# Binding the strand edges of CcmA

A methionine at the end of a β-strand is the most distinctive residue of this site, offering a binder both backbone hydrogen bonding and a flexible, nonpolar side chain. It belongs to the target, cell shape determination protein CcmA from Schleiferiaceae. The binder is an 85-residue miniprotein.

Target sequence: MFKKESQPITISNRILQGTVVRGNIESEGDLRIDGEILGDITIKGKMVIGADGKIVGNIKCASAKIEGKLIGDIEADDAVHLLSQCFVEGNIHTRRLIVEEGGVFNGSCFMTNEKVSSPQESENVSV

Starting binder: MKFIDIDSPDFTAEGYGNPKILKQLVDGAKQGEINIRAEAHKAFGYIEAELKDGYYKLKLWDKKRKEWLYFRIPKEKIKRPKWLQ

A model of the two together, with the target as the first chain:
């Protein structure tokens, strides 16, 4: 068993290419998607959608890096970074948005003066 | 680095690579919102928006002119985001 200090900072959840999840995902950590998710995601860490990843649903996270496809809305407290092969259709709530050349974002980004409410699924208030 | 004051009454998007799309992005930023569609991606190869302390930053790569554009909107001139109301 390896219980070194690097283990907690490198732990992430991963859904590999070829896996399909129909349902919601909740985590206290980071999440990388290289497969397909049909449902909503609420995490406290970093959301990564790999180049082969596809999500249809809404995401709440601390920050996001998107190389693949997202159909739905994303709320990220800190930043959303859309990379050159991405396709995003929906709305984004964040403090900072970056769209790299080649990346496609079709929607509106709503900027905030404050951090977005923590992505706490049980305490999420829709207003 | 010099930021362009987009709130000046004399501001014009003329002279930039795509004045219509630039004005759309700038006007949206004054409302705390950036609406992006395919035409914006054709005009600007890099789009960065950030709400900073005291101002809204908009940084664009103008593909036609091949230059960086930097815009700053004072925070007091930005409407409160709709989801905060």
């Amino acid at each position: 068993m390896f219980k070194k200090e690097s283990q907690p900072i490198t732990i992430s959840n991963r859904i590999l290419q070829g896996t399909v999840v129909r349902g919601n995902i909740e985590s206290e950590g980071d999440l990388r998607i290289d497969g397909e998710i049909l449902g909503d995601i609420t995490i406290k860490g970093k959301m990564v959608i790999g180049a082969d990843g596809k999500i249809v649903g809404n995401i709440k996270c601390a920050s996001a890096k998107i190389e693949g496809k997202l159909i739905g809305d994303i709320e990220a407290d800190d930043a959303v970074h859309l990379l050159s092969q991405c396709f995003v259709e929906g709305n984004i709530h964040t403090r900072r948005l970056i769209v790299e050349e080649g990346g496609v974002f079709n929607g509106s980004c709503f900027m905030t003066n404050e951090k977005v409410s923590s992505p706490q699924e049980s305490e999420n208030v829709s207003v | 680095m010099k930021f362009i004051d987009i709130d000046s009454p004399d501001f014009t998007a003329e002279g930039y690579g795509n004045p219509k799309i630039l004005k759309q992005l700038v006007d949206g930023a004054k409302q705390g919102e950036i609406n992006i569609r395919a035409e914006a991606h054709k005009a600007f190869g890099y789009i960065e928006a950030e709400l900073k302390d005291g101002y809204y930053k908009l940084k664009l790569w103008d593909k036609k002119r091949k230059e960086w554009l930097y815009f700053r909107i004072p925070k007091e001139k930005i409407k409160r985001p709709k989801w905060l109301q």

All structures and outcomes here come from a model that predicts and rates the interface, and none has been confirmed by experiment.

The methionine is target Met111, and binder Ala49, Leu51 and Tyr56 initially gather around it. The binder's first strand pairs with the target backbone at Gly107 and Cys109, while its second runs alongside target Arg95 to Glu101. Between these strands, a binder helix sets His41 against target Val104 and Phe105.

## The faces at target Arg96 and Phe110

The first candidate, E50L, is predicted to bind far worse than the starting design. Binder Glu50 lies against target Arg96 and forms a salt bridge with it. Leucine cannot pair with that charge, and the model no longer places the binder with confidence. The missing charge is a likely cause, though there is no reliable new structure to inspect. Glu50 stays.

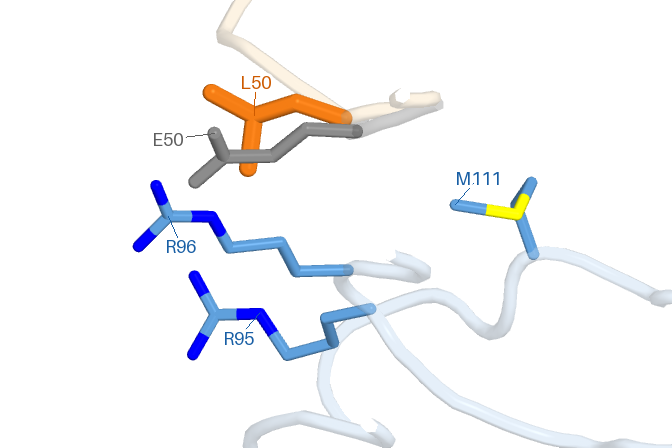
The E50L edit beside target Arg95, Arg96 and Met111, with the old side chain in gray, the new one in orange and target residues in blue. The close-ups each come from a single predicted structure, whose polar contacts are dashed; the description keeps to bonds found in a majority of the models.

With W83K, predicted binding is about the same. Binder Trp83, in a loop near the chain's end, rests on target Phe110 and Thr112, whereas lysine finds no lasting partner. The ring's contacts therefore seem to contribute little, and the starting design remains the best so far.

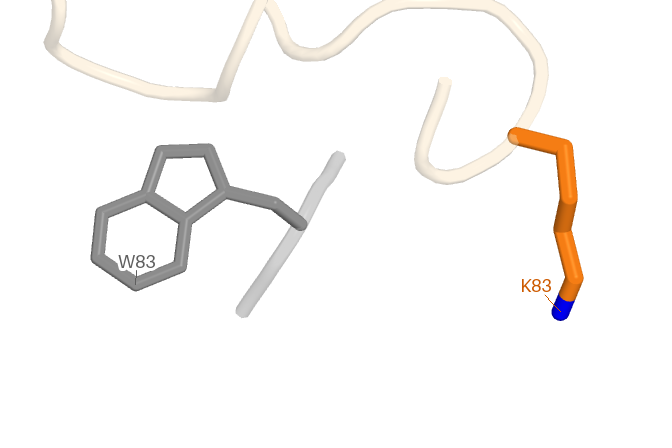
The W83K edit, with the old binder laid onto the new pose and no target residue near enough to draw.

The candidate E33I/K75E is predicted to strengthen binding. On the first strand, binder Glu33 hydrogen bonds to target Ser108 and lies against both that serine and Phe110. Isoleucine keeps only the Phe110 contact, and binder Leu84 now meets the same ring. In a binder loop, Lys75 has no regular partner, while its replacement just grazes target Asn113. A nonpolar neighbor may suit the phenyl ring better than a carboxylate does, but neither edit is tested alone, so the credit cannot be assigned. Both are carried forward.

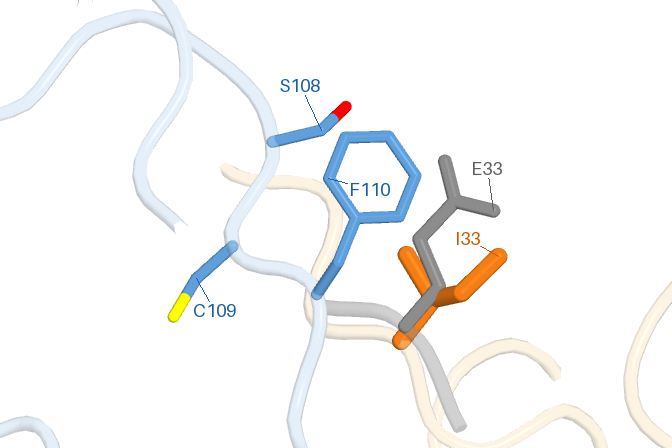
The E33I edit near target Ser108, Cys109 and Phe110, with the old binder laid onto the new pose.

## Around target Met111

L51M makes predicted binding much stronger. At the end of the binder's second strand, both residues form a backbone hydrogen bond with target Arg95 and touch Met111 and Thr112. Methionine gives up leucine's contact with target Asn113, which now hydrogen bonds to binder Glu75 and Arg80. Binder Ile34 also settles against target Cys109. Plausibly, the unbranched side chain adapts to this corner and leaves Asn113 free for polar partners. This becomes the best design so far.

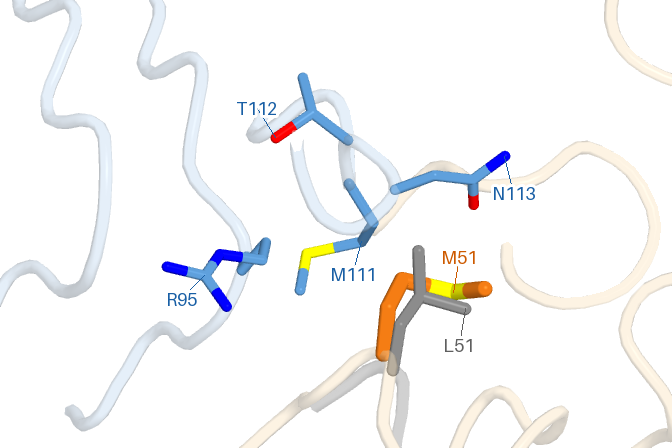
The L51M edit among target Arg95, Met111, Thr112 and Asn113.

Y56L, on the binder's third strand, is predicted to stabilize the complex. Leucine touches target Met111 just as tyrosine does. Meanwhile, binder Ile34 shifts its packing from target Cys109 to Met111, and the salt bridge from binder Glu50 to target Arg96, absent in the preceding model, returns. A smaller aliphatic residue may let its neighbors close more snugly around the target methionine. The edit is kept.

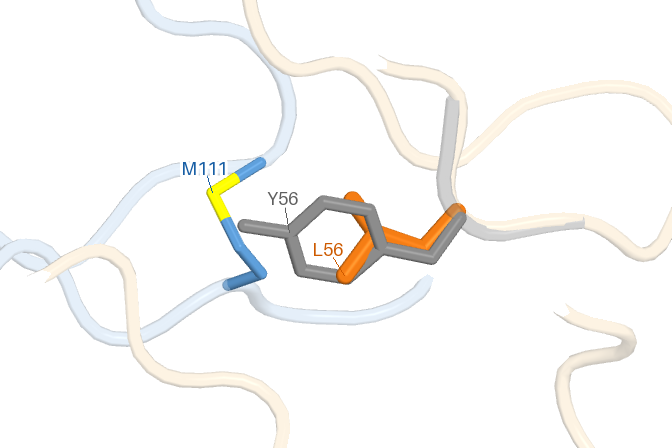
The Y56L edit next to target Met111.

The M51W candidate is a poorer predicted binder than the best design so far. Tryptophan preserves the backbone pairing with target Arg95 and the packing against Met111 and Thr112. It also reaches Asn113 and hydrogen bonds to the Met111 backbone. Elsewhere, however, binder Glu50 loses a salt bridge to target Arg95, and binder Arg37 and Tyr46 lose their packing against target Gly107 and Glu100, respectively. The large ring seems to fit at the expense of the wider interface, so Met51 stays.

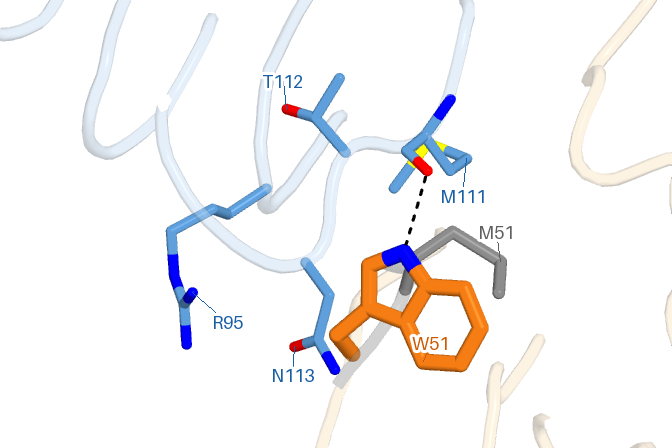
The M51W edit with target Arg95, Met111, Thr112 and Asn113.

## Binder loops at the rim of the site

Q85L leaves predicted binding essentially unchanged. Neither glutamine nor leucine at the binder's last position holds a contact with the target, so the added hydrophobic surface probably has nothing to bury against. Binder Tyr46 slips away from target Glu100 at no evident cost. The edit is not adopted.

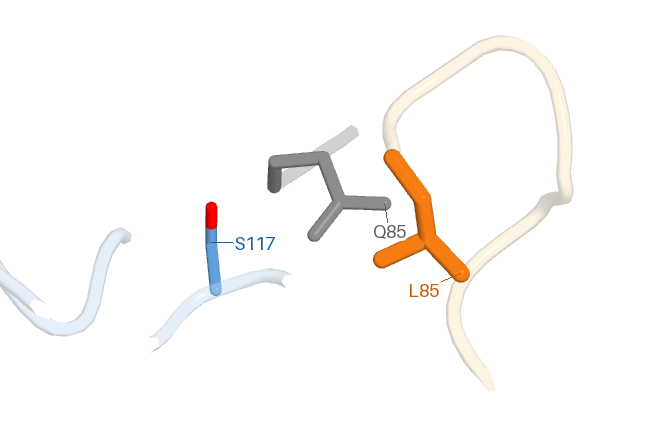
The Q85L edit near target Ser117.

G32L is predicted to weaken binding greatly. Binder Gly32, just before the first strand, forms a backbone hydrogen bond with target Met111. Leucine retains it and adds side-chain packing there, and new contacts link binder Ile36 to target Val99 and binder Lys63 to target Glu101. Yet Ile36 loses its backbone bond to target Gly107, while binder Arg37 and His41 no longer lie against target Gly107 and Val104, respectively. Glycine's small size or backbone freedom may be what lets the strand sit in register, and it is retained.

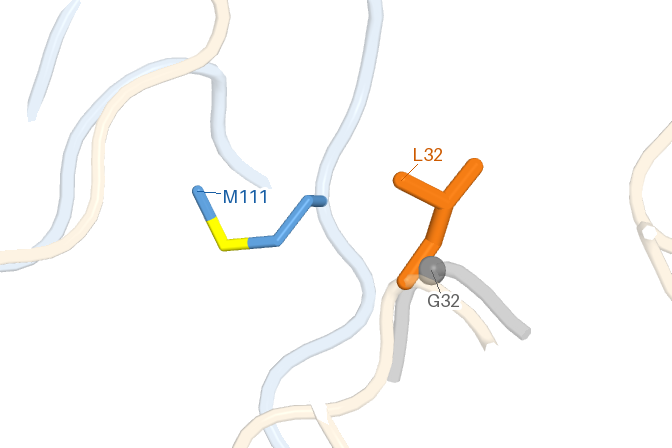
The G32L edit beside target Met111.

The L84M candidate is predicted to bind about as well as the best design so far. Either side chain leans on target Phe110, suggesting that this loop position accepts nonpolar residues of similar size. The hydrogen bond from binder Arg80 to target Asn113 disappears without a clear penalty. Leu84 remains.

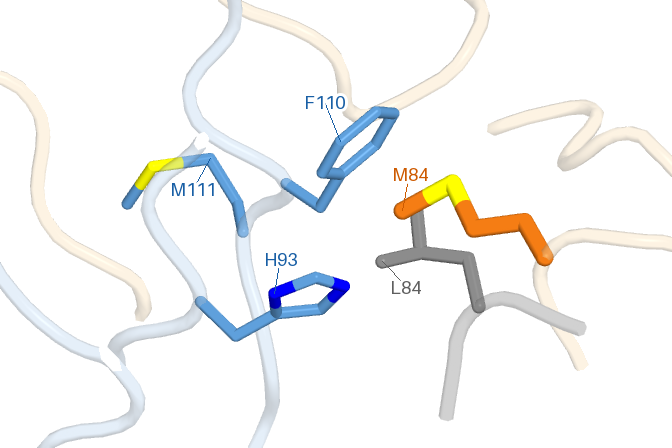
The L84M edit near target His93, Phe110 and Met111.

## The stretch around target Gly107

R37P has little effect on predicted binding. Binder Arg37 lies over target Gly107 and hydrogen bonds to its backbone, whereas proline makes no persistent contact. Binder Ile36 loses its backbone bond to Gly107, and binder His41 loses its packing against target Val104 and its hydrogen bond to Phe105. New packing of binder Ile34 against target Leu97 and a salt bridge from binder Lys63 to target Glu101 may compensate. The edit is set aside.

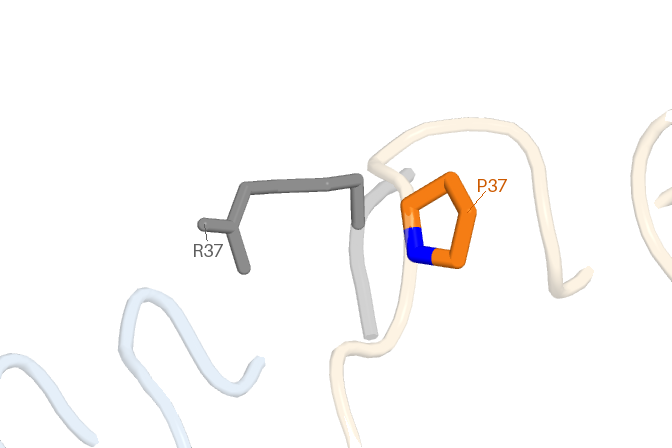
The R37P edit, with the old binder laid onto the new pose and no target residue within drawing range.

Predicted binding also holds level with I36V/R37N. Valine, β-branched like isoleucine, maintains the packing against target Phe105 and the backbone bond to Gly107. Asparagine only brushes target Phe105 and Asn106, and binder His41 and Tyr46 lose their packing against target Phe105 and Glu100, respectively. The pair appears tolerated, perhaps because the strand stays paired, but it is not carried forward.

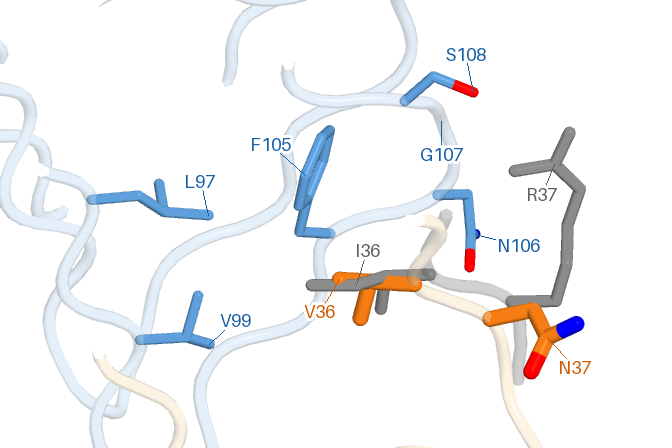
The I36V/R37N edits with target Leu97, Val99 and Phe105 through Ser108.

R37L is predicted to destabilize the complex. Leucine gives up arginine's hold on target Gly107 and finds no substitute. Binder Ile36 and His41 suffer the same losses as with proline, and the gains are similar too, with Ile36 additionally touching target Val99. The contacts therefore do not explain why leucine fares worse than proline. Arg37 stays.

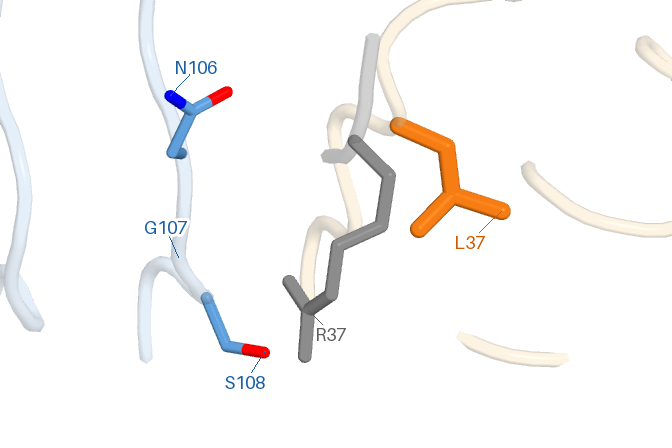
The R37L edit near target Asn106, Gly107 and Ser108.

## The segment from target Phe110 to Asn113

With R80Y, the predicted stability of the complex is about the same. Binder Arg80 hydrogen bonds to target Asn113 and to the backbone of Met111. Tyrosine keeps the Met111 bond and exchanges the other for packing against target Thr112, while binder Met51 loses its Thr112 contact and a hydrogen bond to target Arg95. This looks like an even trade, and arginine is retained.

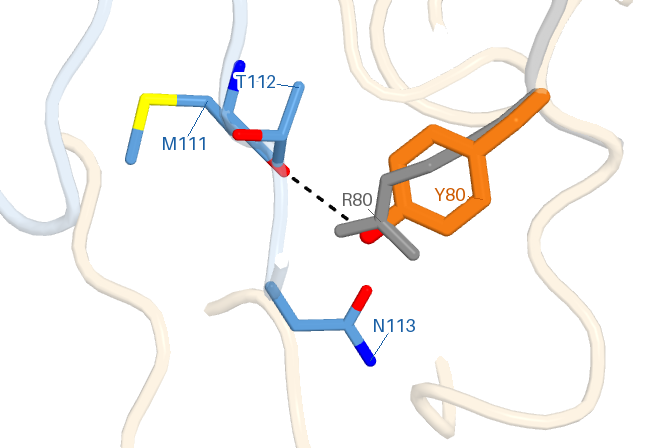
The R80Y edit beside target Met111, Thr112 and Asn113.

The M51Y candidate is predicted to bind worse. Tyrosine keeps methionine's contacts and extends to target Asn113, which loses its hydrogen bond with binder Arg80. Binder Tyr46 also parts from target Glu100. Leucine, tryptophan and tyrosine at position 51 all press on Asn113 and all fall below methionine, suggesting that branching or bulk crowds this corner. Met51 is kept.

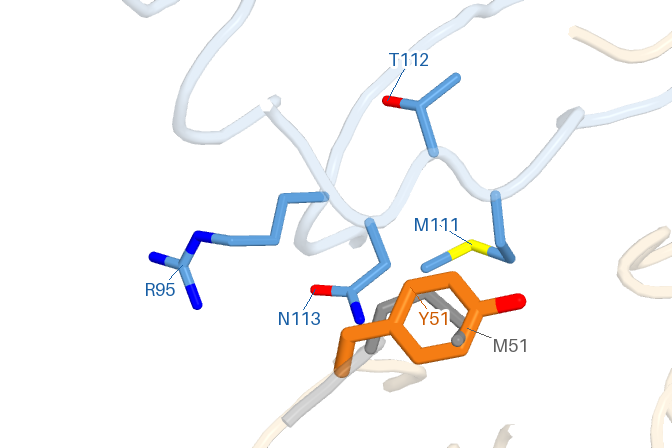
The M51Y edit among target Arg95, Met111, Thr112 and Asn113.

I33F/I34L makes no appreciable difference to predicted binding. Phenylalanine takes over isoleucine's contact with target Phe110. Leucine at position 34 keeps the backbone bond to target Cys109 but no longer reaches Met111. Hydrogen bonds from binder His41 to target Gly103 and from binder Arg80 to target Asn113 also drop out. The edits could each be neutral or could offset one another, and neither is adopted.

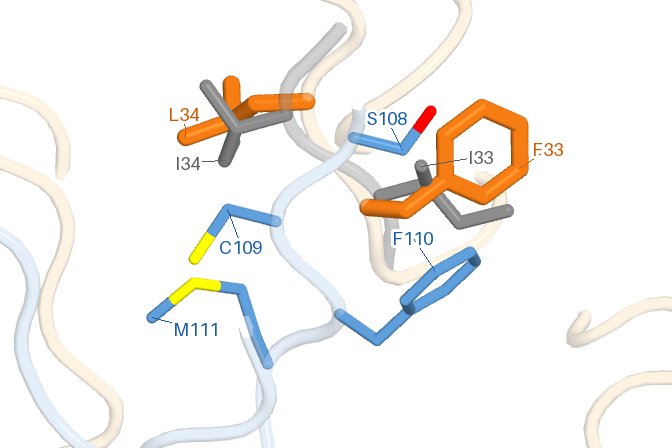
The I33F/I34L edits along target Ser108, Cys109, Phe110 and Met111.

W83Y yields a comparable predicted binder. Tyrosine fails to maintain tryptophan's contact with target Phe110, and binder Met51 loses a hydrogen bond to target Arg95. As with lysine earlier, the result suggests that packing from position 83 is dispensable. The best design so far is unchanged.

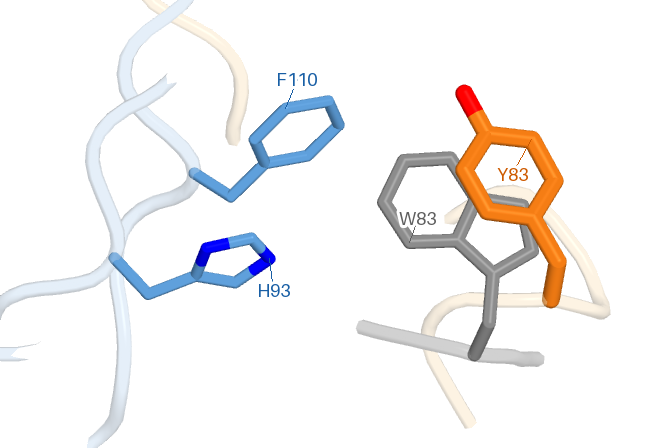
The W83Y edit near target His93 and Phe110.

With A49Y, predicted binding is weaker. Like alanine, tyrosine pairs through its backbone with target Leu97 and touches Met111, but the binder's first strand rearranges its contacts. Binder Ile34 gains packing against target Leu97 and Cys109, and binder Asn35 bonds to the backbone of target Gly107. In exchange, binder Ile36 and Arg37 lose their hydrogen bonds to Gly107, and Ile36 leaves target Phe105. The ring probably needs more room than this position offers, so Ala49 stays.

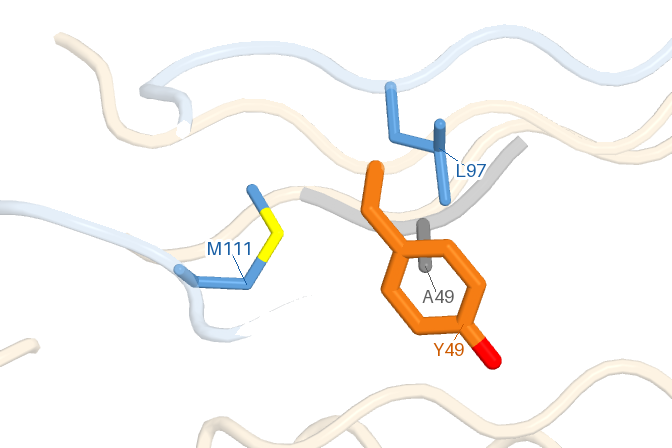
The A49Y edit with target Leu97 and Met111.

## The interface as a whole

The best design overall carries E33I/L51M/Y56L/K75E. It is predicted to bind far better than the start, and its interface is modelled with confidence.

Final binder: MKFIDIDSPDFTAEGYGNPKILKQLVDGAKQGIINIRAEAHKAFGYIEAEMKDGYLKLKLWDKKRKEWLYFRIPEEKIKRPKWLQ

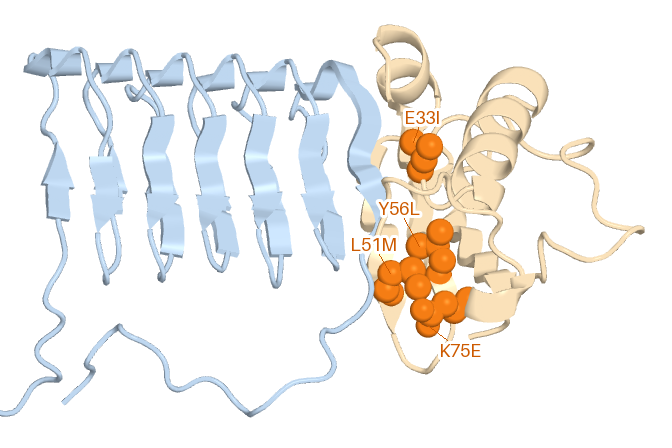
The whole final complex, with the target in pale blue, the binder in pale orange and side chains that differ from the start as orange spheres.

The predictions favor a binder that pairs with both target strands. Binder positions 32, 34 and 36 bond to the backbone of target Met111, Cys109 and Gly107, while positions 45, 47, 49 and 51 follow target Glu101, Val99, Leu97 and Arg95. Around target Met111, modest side chains are preferred: glycine at binder position 32, alanine at 49, methionine at 51 and leucine at 56. Target Arg95 and Arg96 appear to call for an acidic partner, supplied by binder Glu50. Isoleucine at 33, against target Phe110, and glutamate at 75, beside target Asn113, are favored as a pair. Binder loop positions 80, 83, 84 and 85 tolerate the replacements tried.

The predictions disfavor leucine at binder positions 32, 37 and 50, and large aromatic rings at 49 and 51. Near target Met111 in particular, they favor side chains that fit the available space, since a larger residue can gain contacts locally while others are lost along the paired strands.